# A minibinder against a bacterial DUF86 domain-containing protein

An isoleucine sits in a loop between two helices of the target, a bacterial DUF86 domain-containing protein. With a nearby tyrosine and phenylalanine, it gives the site a distinctly hydrophobic edge.

Target sequence: MPRDFKEYLVDILQTARSIQNFVSDMTYDDFIADEKTVFAVIQGFEIIGEAAKNIPKDITDIYPEIDWSAMSKMRDLLIHHYFGIQHSIIWETIKKRIPLLIEKLPEILKDYGSE

Starting minibinder, 80 residues: SDDMLTPDEYRELVAIVENSGLDDRNKFVFKHVLDLGDKDIIHAGFAQAAEQEAGPGDDPEQAALRREVARAILRVLDAQ

Predicted starting complex, target first:
Amino acid sequence: MPRDFKEYLVDILQTARSIQNFVSDMTYDDFIADEKTVFAVIQGFEIIGEAAKNIPKDITDIYPEIDWSAMSKMRDLLIHHYFGIQHSIIWETIKKRIPLLIEKLPEILKDYGSE
Amino acid sequence: SDDMLTPDEYRELVAIVENSGLDDRNKFVFKHVLDLGDKDIIHAGFAQAAEQEAGPGDDPEQAALRREVARAILRVLDAQ
């Protein structure tokens, strides 16, 4: 029954909102200089990536505007702590993907039994 | 769709990484960046790598190779 995936969608949504909050008034230079915020954002992407692995294919197939596999791939990249590449990837992902998650996940939750 | 690497583009870029002088750790990381799929995100990562100086304890030869390989990847992405 696809209803058990809703908890993972809520986890993704709540975490995406937290990431947006953490960086809402920052430039890129502010972000890379704020070690606590960088750490918190990395943890957030790890939570999102792990939760995304649990979303059923029949959900991911009908919402292709969200790149569900990229979330788990992002987590896999971040756990290697690669020198010299990580901040730009994280920042571009925040700008390009986080707003879409915040916009779309409530719509998916509404479609699948909140009401 | 224009945002994502095609299978042919992915294979071409992976070949650049595999045929390089990068060590196994750097090849692994560069391939994981390519696996992200999104051209804008990938471009941002390799743009940073192309300018990244050697860090503490870093092998200077590998640092130079990372910049070289990142620039080669960017050249392909920019030429598309």

All structures and effects on binding described here are computed predictions, not laboratory measurements.

Initially, binder helix 2 lies against target Lys73, Met74, Leu77, His80 and Tyr82, while helix 3 covers the loop's Ile85 and the following target helix. Binder aspartates pair with target Lys96.

## Helix 2 and the end of helix 3

The first variant changes binder His32 to Arg and is predicted to bind much more weakly than the starting design. The histidine, in helix 2, only grazes target Asp76 and Leu77. With arginine, no reliable complex emerges, so one can only infer that a long, charged side chain suits this spot poorly.

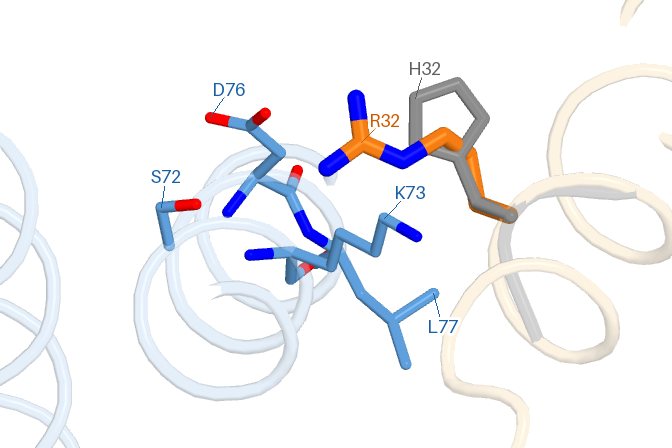
His32 to Arg, overlaid on the earlier pose, with the old side chain gray, the new one orange and target Ser72, Lys73, Asp76 and Leu77 blue. These views use one predicted model apiece and draw its polar contacts as dashes; some don't hold up in repeat predictions, and the text doesn't count them.

Binder Val29 to Ile, His32 to Met and Gln48 to Glu together are predicted to be advantageous, and all enter the running best. Met32 settles against target Asp76, Leu77 and His80, plausibly filling space the histidine left open. Position 29 moves its contact from target Tyr82 to His80, and Glu48 keeps hydrogen bonding to target Ser88. This variant alone cannot apportion the credit.

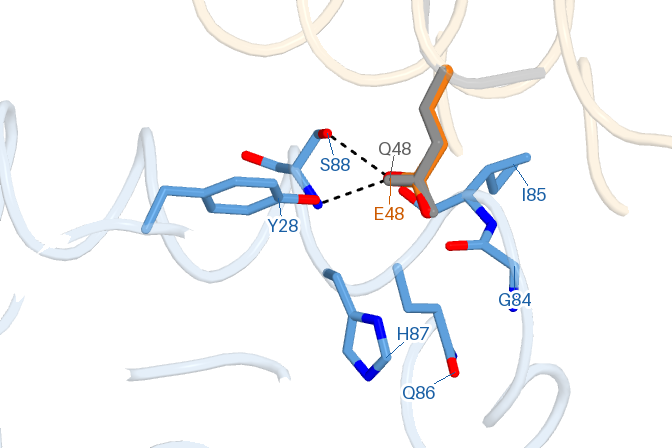
Gln48 to Glu, beside target Gly84 through Ser88.

Changing binder Asp35 to Met is predicted to be severely damaging. Asp35 hydrogen bonds to target Lys73 through its backbone, which methionine could also do, yet the variant cannot be placed with confidence. That contact does not explain the loss, though a negative charge near the lysine may matter.

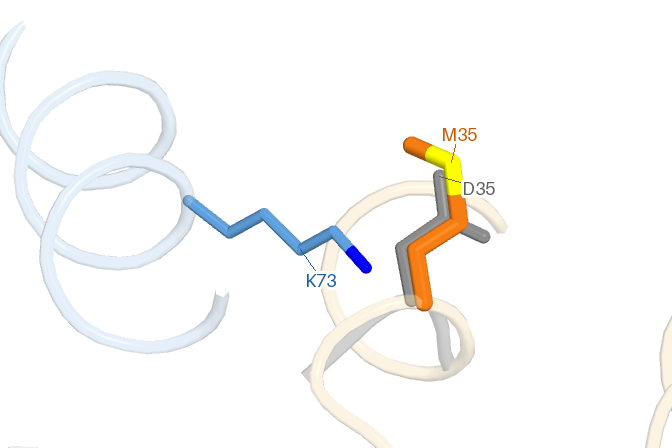
Asp35 to Met, overlaid on the earlier pose, beside target Lys73.

Reverting binder Glu48 to Gln gives a design predicted to bind more weakly, which isolates a benefit of the glutamate. Both residues lie against target Gly84, Ile85 and Ser88, and glutamine even adds a hydrogen bond to the Gly84 backbone. Charge may be the difference, since a carboxylate suits the exposed backbone amides where a target helix begins.

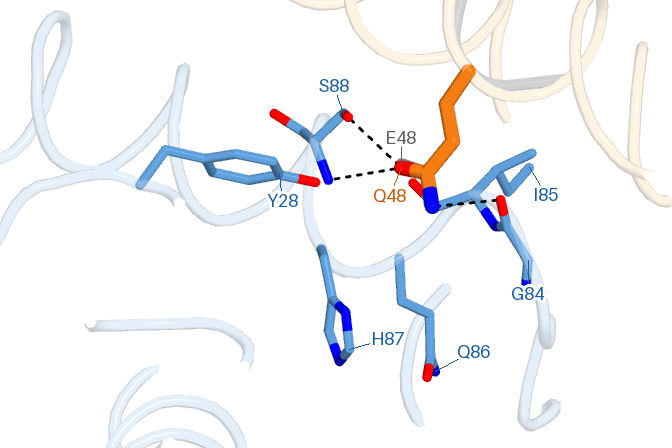
Glu48 to Gln, with target Tyr28 and Gly84 through Ser88.

Combining binder Asp3 to Arg, Val33 to Tyr and Glu48 to Arg is predicted to be highly damaging. The original residues supply a salt bridge to target Lys96, packing against Leu77 and Ile89, and hydrogen bonds to Ser88, respectively. The variant has no dependable bound structure, and either charge reversal or the bulky tyrosine could be responsible.

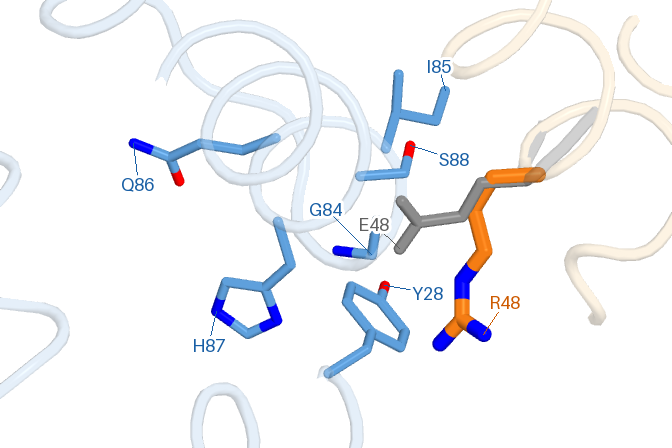
Glu48 to Arg, near target Gly84 through Ser88.

## Around the target's Tyr82 to Ile85 loop

With binder Phe28 to Thr and Gln52 to Thr, the design is predicted to bind more tightly and becomes the running best. Position 28 gives up its contact with target His80, so that ring appears dispensable. Thr52, in the loop after helix 3, stays against target Gly84 and adds a hydrogen bond to its backbone. That bond may account for the gain, although neither substitution is tested alone.

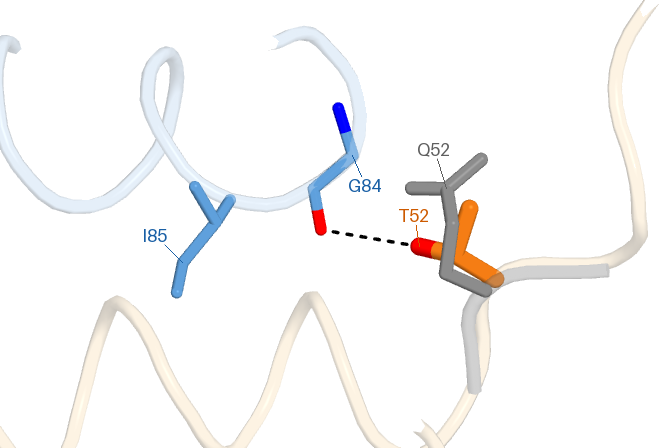
Gln52 to Thr, next to target Gly84 and Ile85.

Binder Asp3 to Ser with Arg66 to Gly is predicted to be damaging. Serine cannot keep the salt bridge to target Lys96, and glycine removes the helix 4 side chain that, in the running best, rests on target Tyr82 and hydrogen bonds to it. The bond from binder Asp35 to target Lys73 also disappears. Any of these losses could contribute.

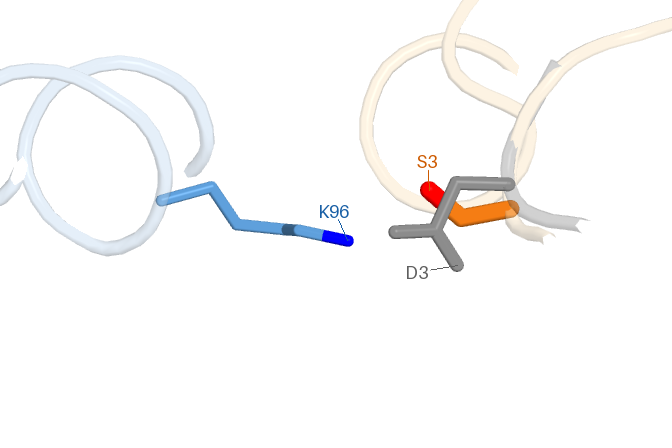
Asp3 to Ser, beside target Lys96.

A variant carrying binder Glu48 to Asn and Arg66 to Leu is predicted to bind far more weakly. By now Glu48 hydrogen bonds to the target backbone at Ile85, His87 and Ser88, whereas the shorter, neutral asparagine bonds at Gly84 instead. Leu66 lets go of target Tyr82, and binder Thr52 loses Gly84. The hold on the loop seems to loosen from both sides.

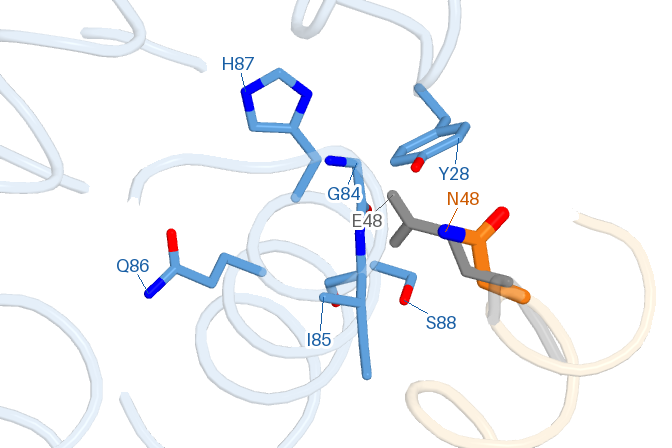
Glu48 to Asn, alongside target Gly84 through Ser88.

Enlarging binder Ile29 to Phe is predicted to weaken binding. The ring keeps target Tyr82 and reaches Leu77 and Ile85, but leaves His80. Meanwhile binder Val33 and Phe46 lose their own contacts with Ile85, suggesting that the ring displaces useful packing.

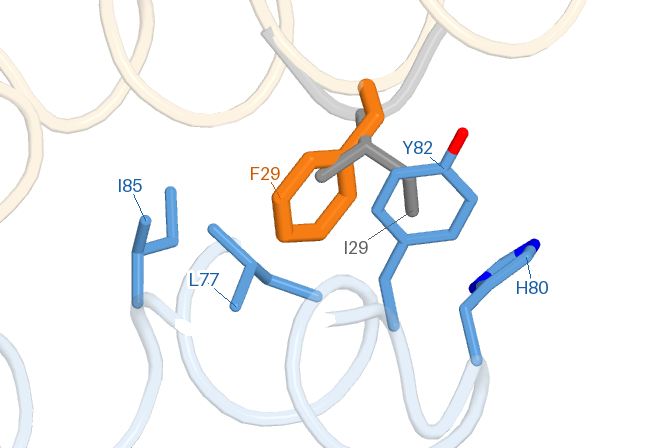
Ile29 to Phe, among target Leu77, His80, Tyr82 and Ile85.

Next door, binder Phe30 to Tyr is predicted to be tolerated, with no clear change. Either ring leans on target Ile85, and the hydroxyl finds no new target partner. The running best keeps phenylalanine.

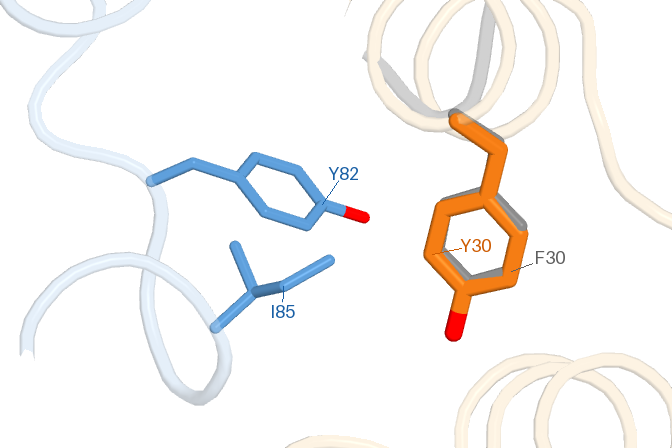
Phe30 to Tyr, near target Tyr82 and Ile85.

Pairing binder Gly45 to Phe with Arg66 to Trp is predicted to be very damaging. Gly45, in helix 3, just brushes target Ile85, Ser88 and Ile89. Phenylalanine there meets target Tyr82, Gln86 and Ile89, while binder Val33 and Leu36 both lose Ile89, as though the ring wedges the surfaces apart. Trp66 touches target Tyr82 and Phe83 but lacks arginine's hydrogen bond, so it may share the blame.

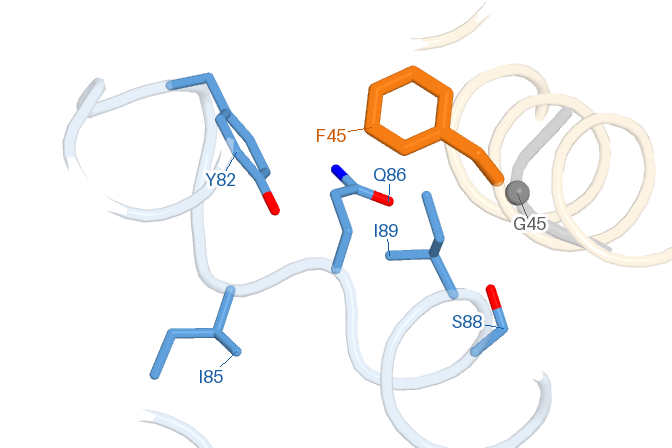
Gly45 to Phe, among target Tyr82, Ile85, Gln86, Ser88 and Ile89.

Changing binder Asn26 to Asp yields a design predicted to bind more tightly, and it is carried forward. This helix 2 residue retains its hydrogen bond to target Tyr82 and now also nestles against that residue. A carboxylate is plausibly the better acceptor for the tyrosine hydroxyl. Farther away, binder Asp40 comes into contact with target Glu92.

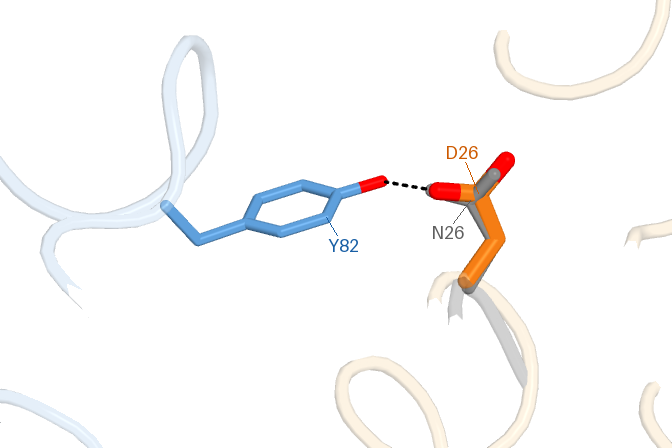
Asn26 to Asp, beside target Tyr82.

## The hydrophobic face and its rim

Together, binder Ile29 to Ala, Gly45 to Phe and Thr52 to Glu are predicted to weaken binding greatly. Ile29 now spans target Leu77, His80 and Tyr82, whereas alanine touches Phe83 instead. Phe45 again meets target Gln86 and Ile89, Glu52 loses hold of Gly84, and binder Asp26 parts from Tyr82. With so much rearranged, no substitution can be singled out.

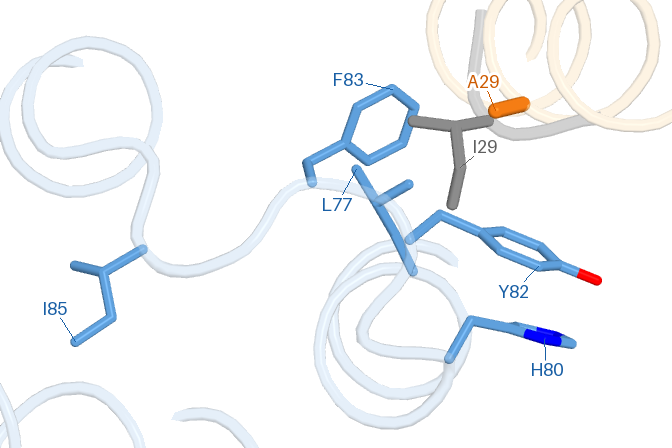
Ile29 to Ala, with target Leu77, His80, Tyr82, Phe83 and Ile85.

For binder Leu36 to Gln plus Thr52 to Gly, the prediction is much weaker binding. Leu36 sits among target Lys73, Met74 and Ile89. Glutamine keeps Met74 and makes hydrogen bonds with target Lys73 and Arg97, but gives up the other packing, while Gly52 no longer holds target Gly84. The new polar contacts apparently cannot repay the combined losses.

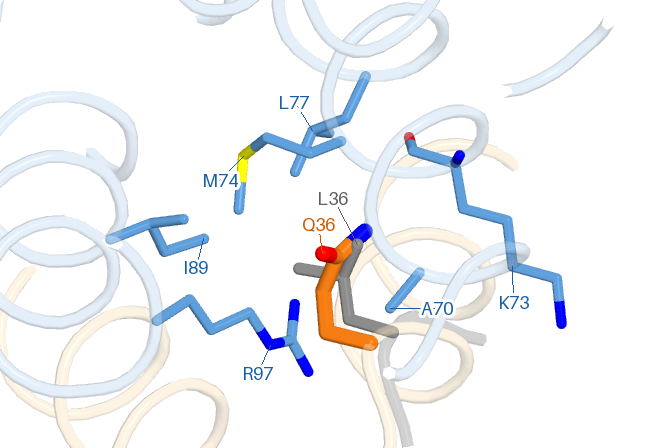
Leu36 to Gln, among target Lys73, Met74, Ile89 and Arg97.

On its own, binder Met32 to Lys is predicted to be severely damaging. Lysine still lies against target Leu77 and His80, but loses contact with Asp76 rather than forming a salt bridge. Binder Ile29 also slips off Leu77. Taken with the earlier arginine, this suggests that the patch prefers an uncharged, hydrophobic partner despite the nearby acid.

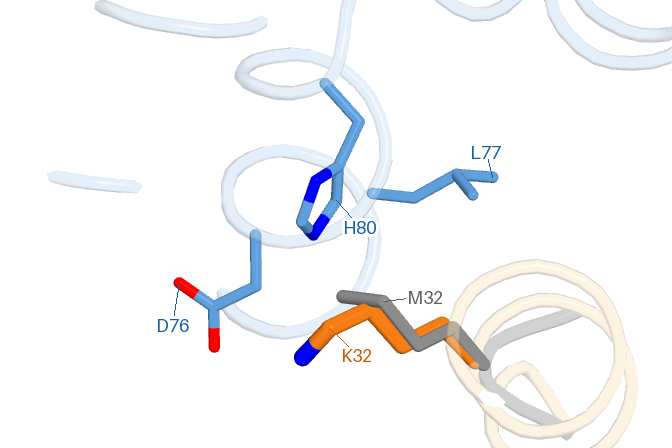
Met32 to Lys, against target Asp76, Leu77 and His80.

The variant with binder Thr28 to Ser and Ile29 to Ala is predicted to bind far more weakly. Neither residue at position 28 touches the target consistently, which makes the alanine the likelier cause. It loses target Leu77 and His80, and, as in the previous Ala29 variant, binder Asp26 and Phe30 lose target Tyr82 and Ile85, respectively. Ile29 may therefore help seat its neighbours.

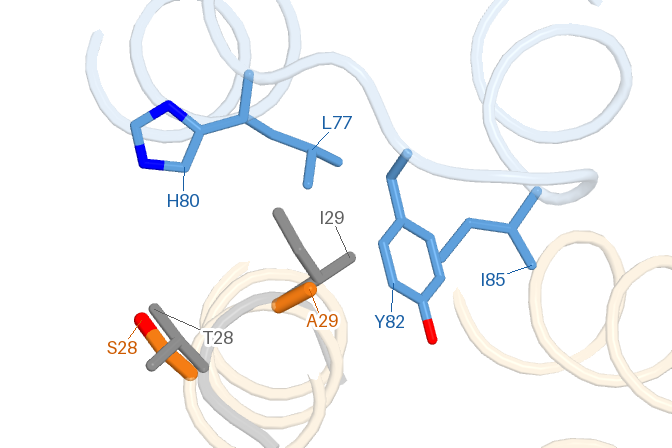
Ile29 to Ala and Thr28 to Ser, near target Leu77, His80, Tyr82 and Ile85.

Binder Ala49 to Ser leaves predicted binding essentially unchanged. Both residues touch target Ile85 and hydrogen bond to Gly84 backbone to backbone, an interaction that needs no hydroxyl. The running best retains alanine.

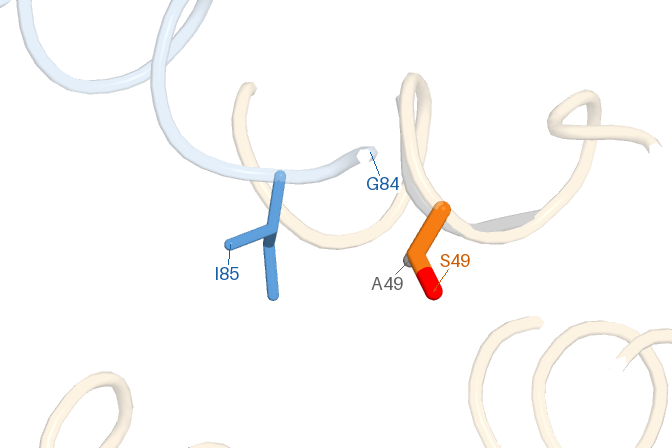
Ala49 to Ser, beside target Gly84 and Ile85.

## The whole interface

The best design overall carries Asn26 to Asp, Phe28 to Thr, Val29 to Ile, His32 to Met, Gln48 to Glu and Gln52 to Thr. It is predicted to bind far more tightly than the start, with a confidently modelled interface.

Final sequence: SDDMLTPDEYRELVAIVENSGLDDRDKTIFKMVLDLGDKDIIHAGFAEAAETEAGPGDDPEQAALRREVARAILRVLDAQ

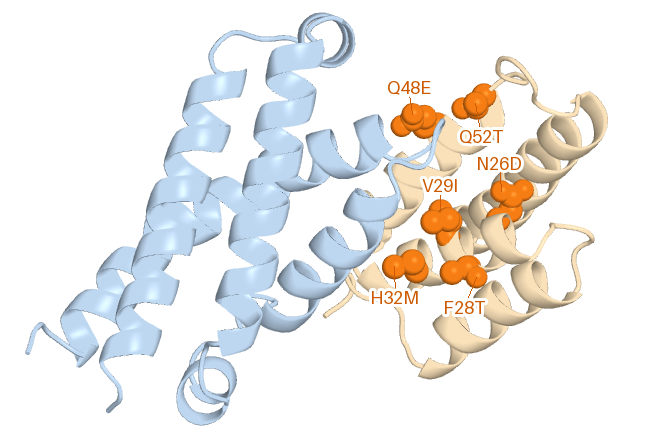
The final complex, with the target pale blue, the binder pale orange and side chains that differ from the start as orange spheres.

The predictions favor a hydrophobic face of medium-sized side chains on binder helix 2, with Ile29, Met32, Val33 and Leu36 covering target Met74, Leu77, His80, Ile85 and Ile89. Around the target loop they favor well-placed polar groups: binder Asp26 at Tyr82, Glu48 at the backbone around Ser88 and, less certainly, Thr52 at Gly84. Binder Asp35 near target Lys73 appears worth keeping, as do Asp3 at Lys96 and Arg66 at Tyr82, though the latter two are only changed in combinations. An added hydroxyl is tolerated at binder position 30 or 49.

On the binder, the predictions argue against positive charge at 32, a neutral amide at 48 and phenylalanine at 29. Combined variants also caution against alanine at 29, glutamine at 36 and a large ring at 45, where new contacts come at the expense of existing packing.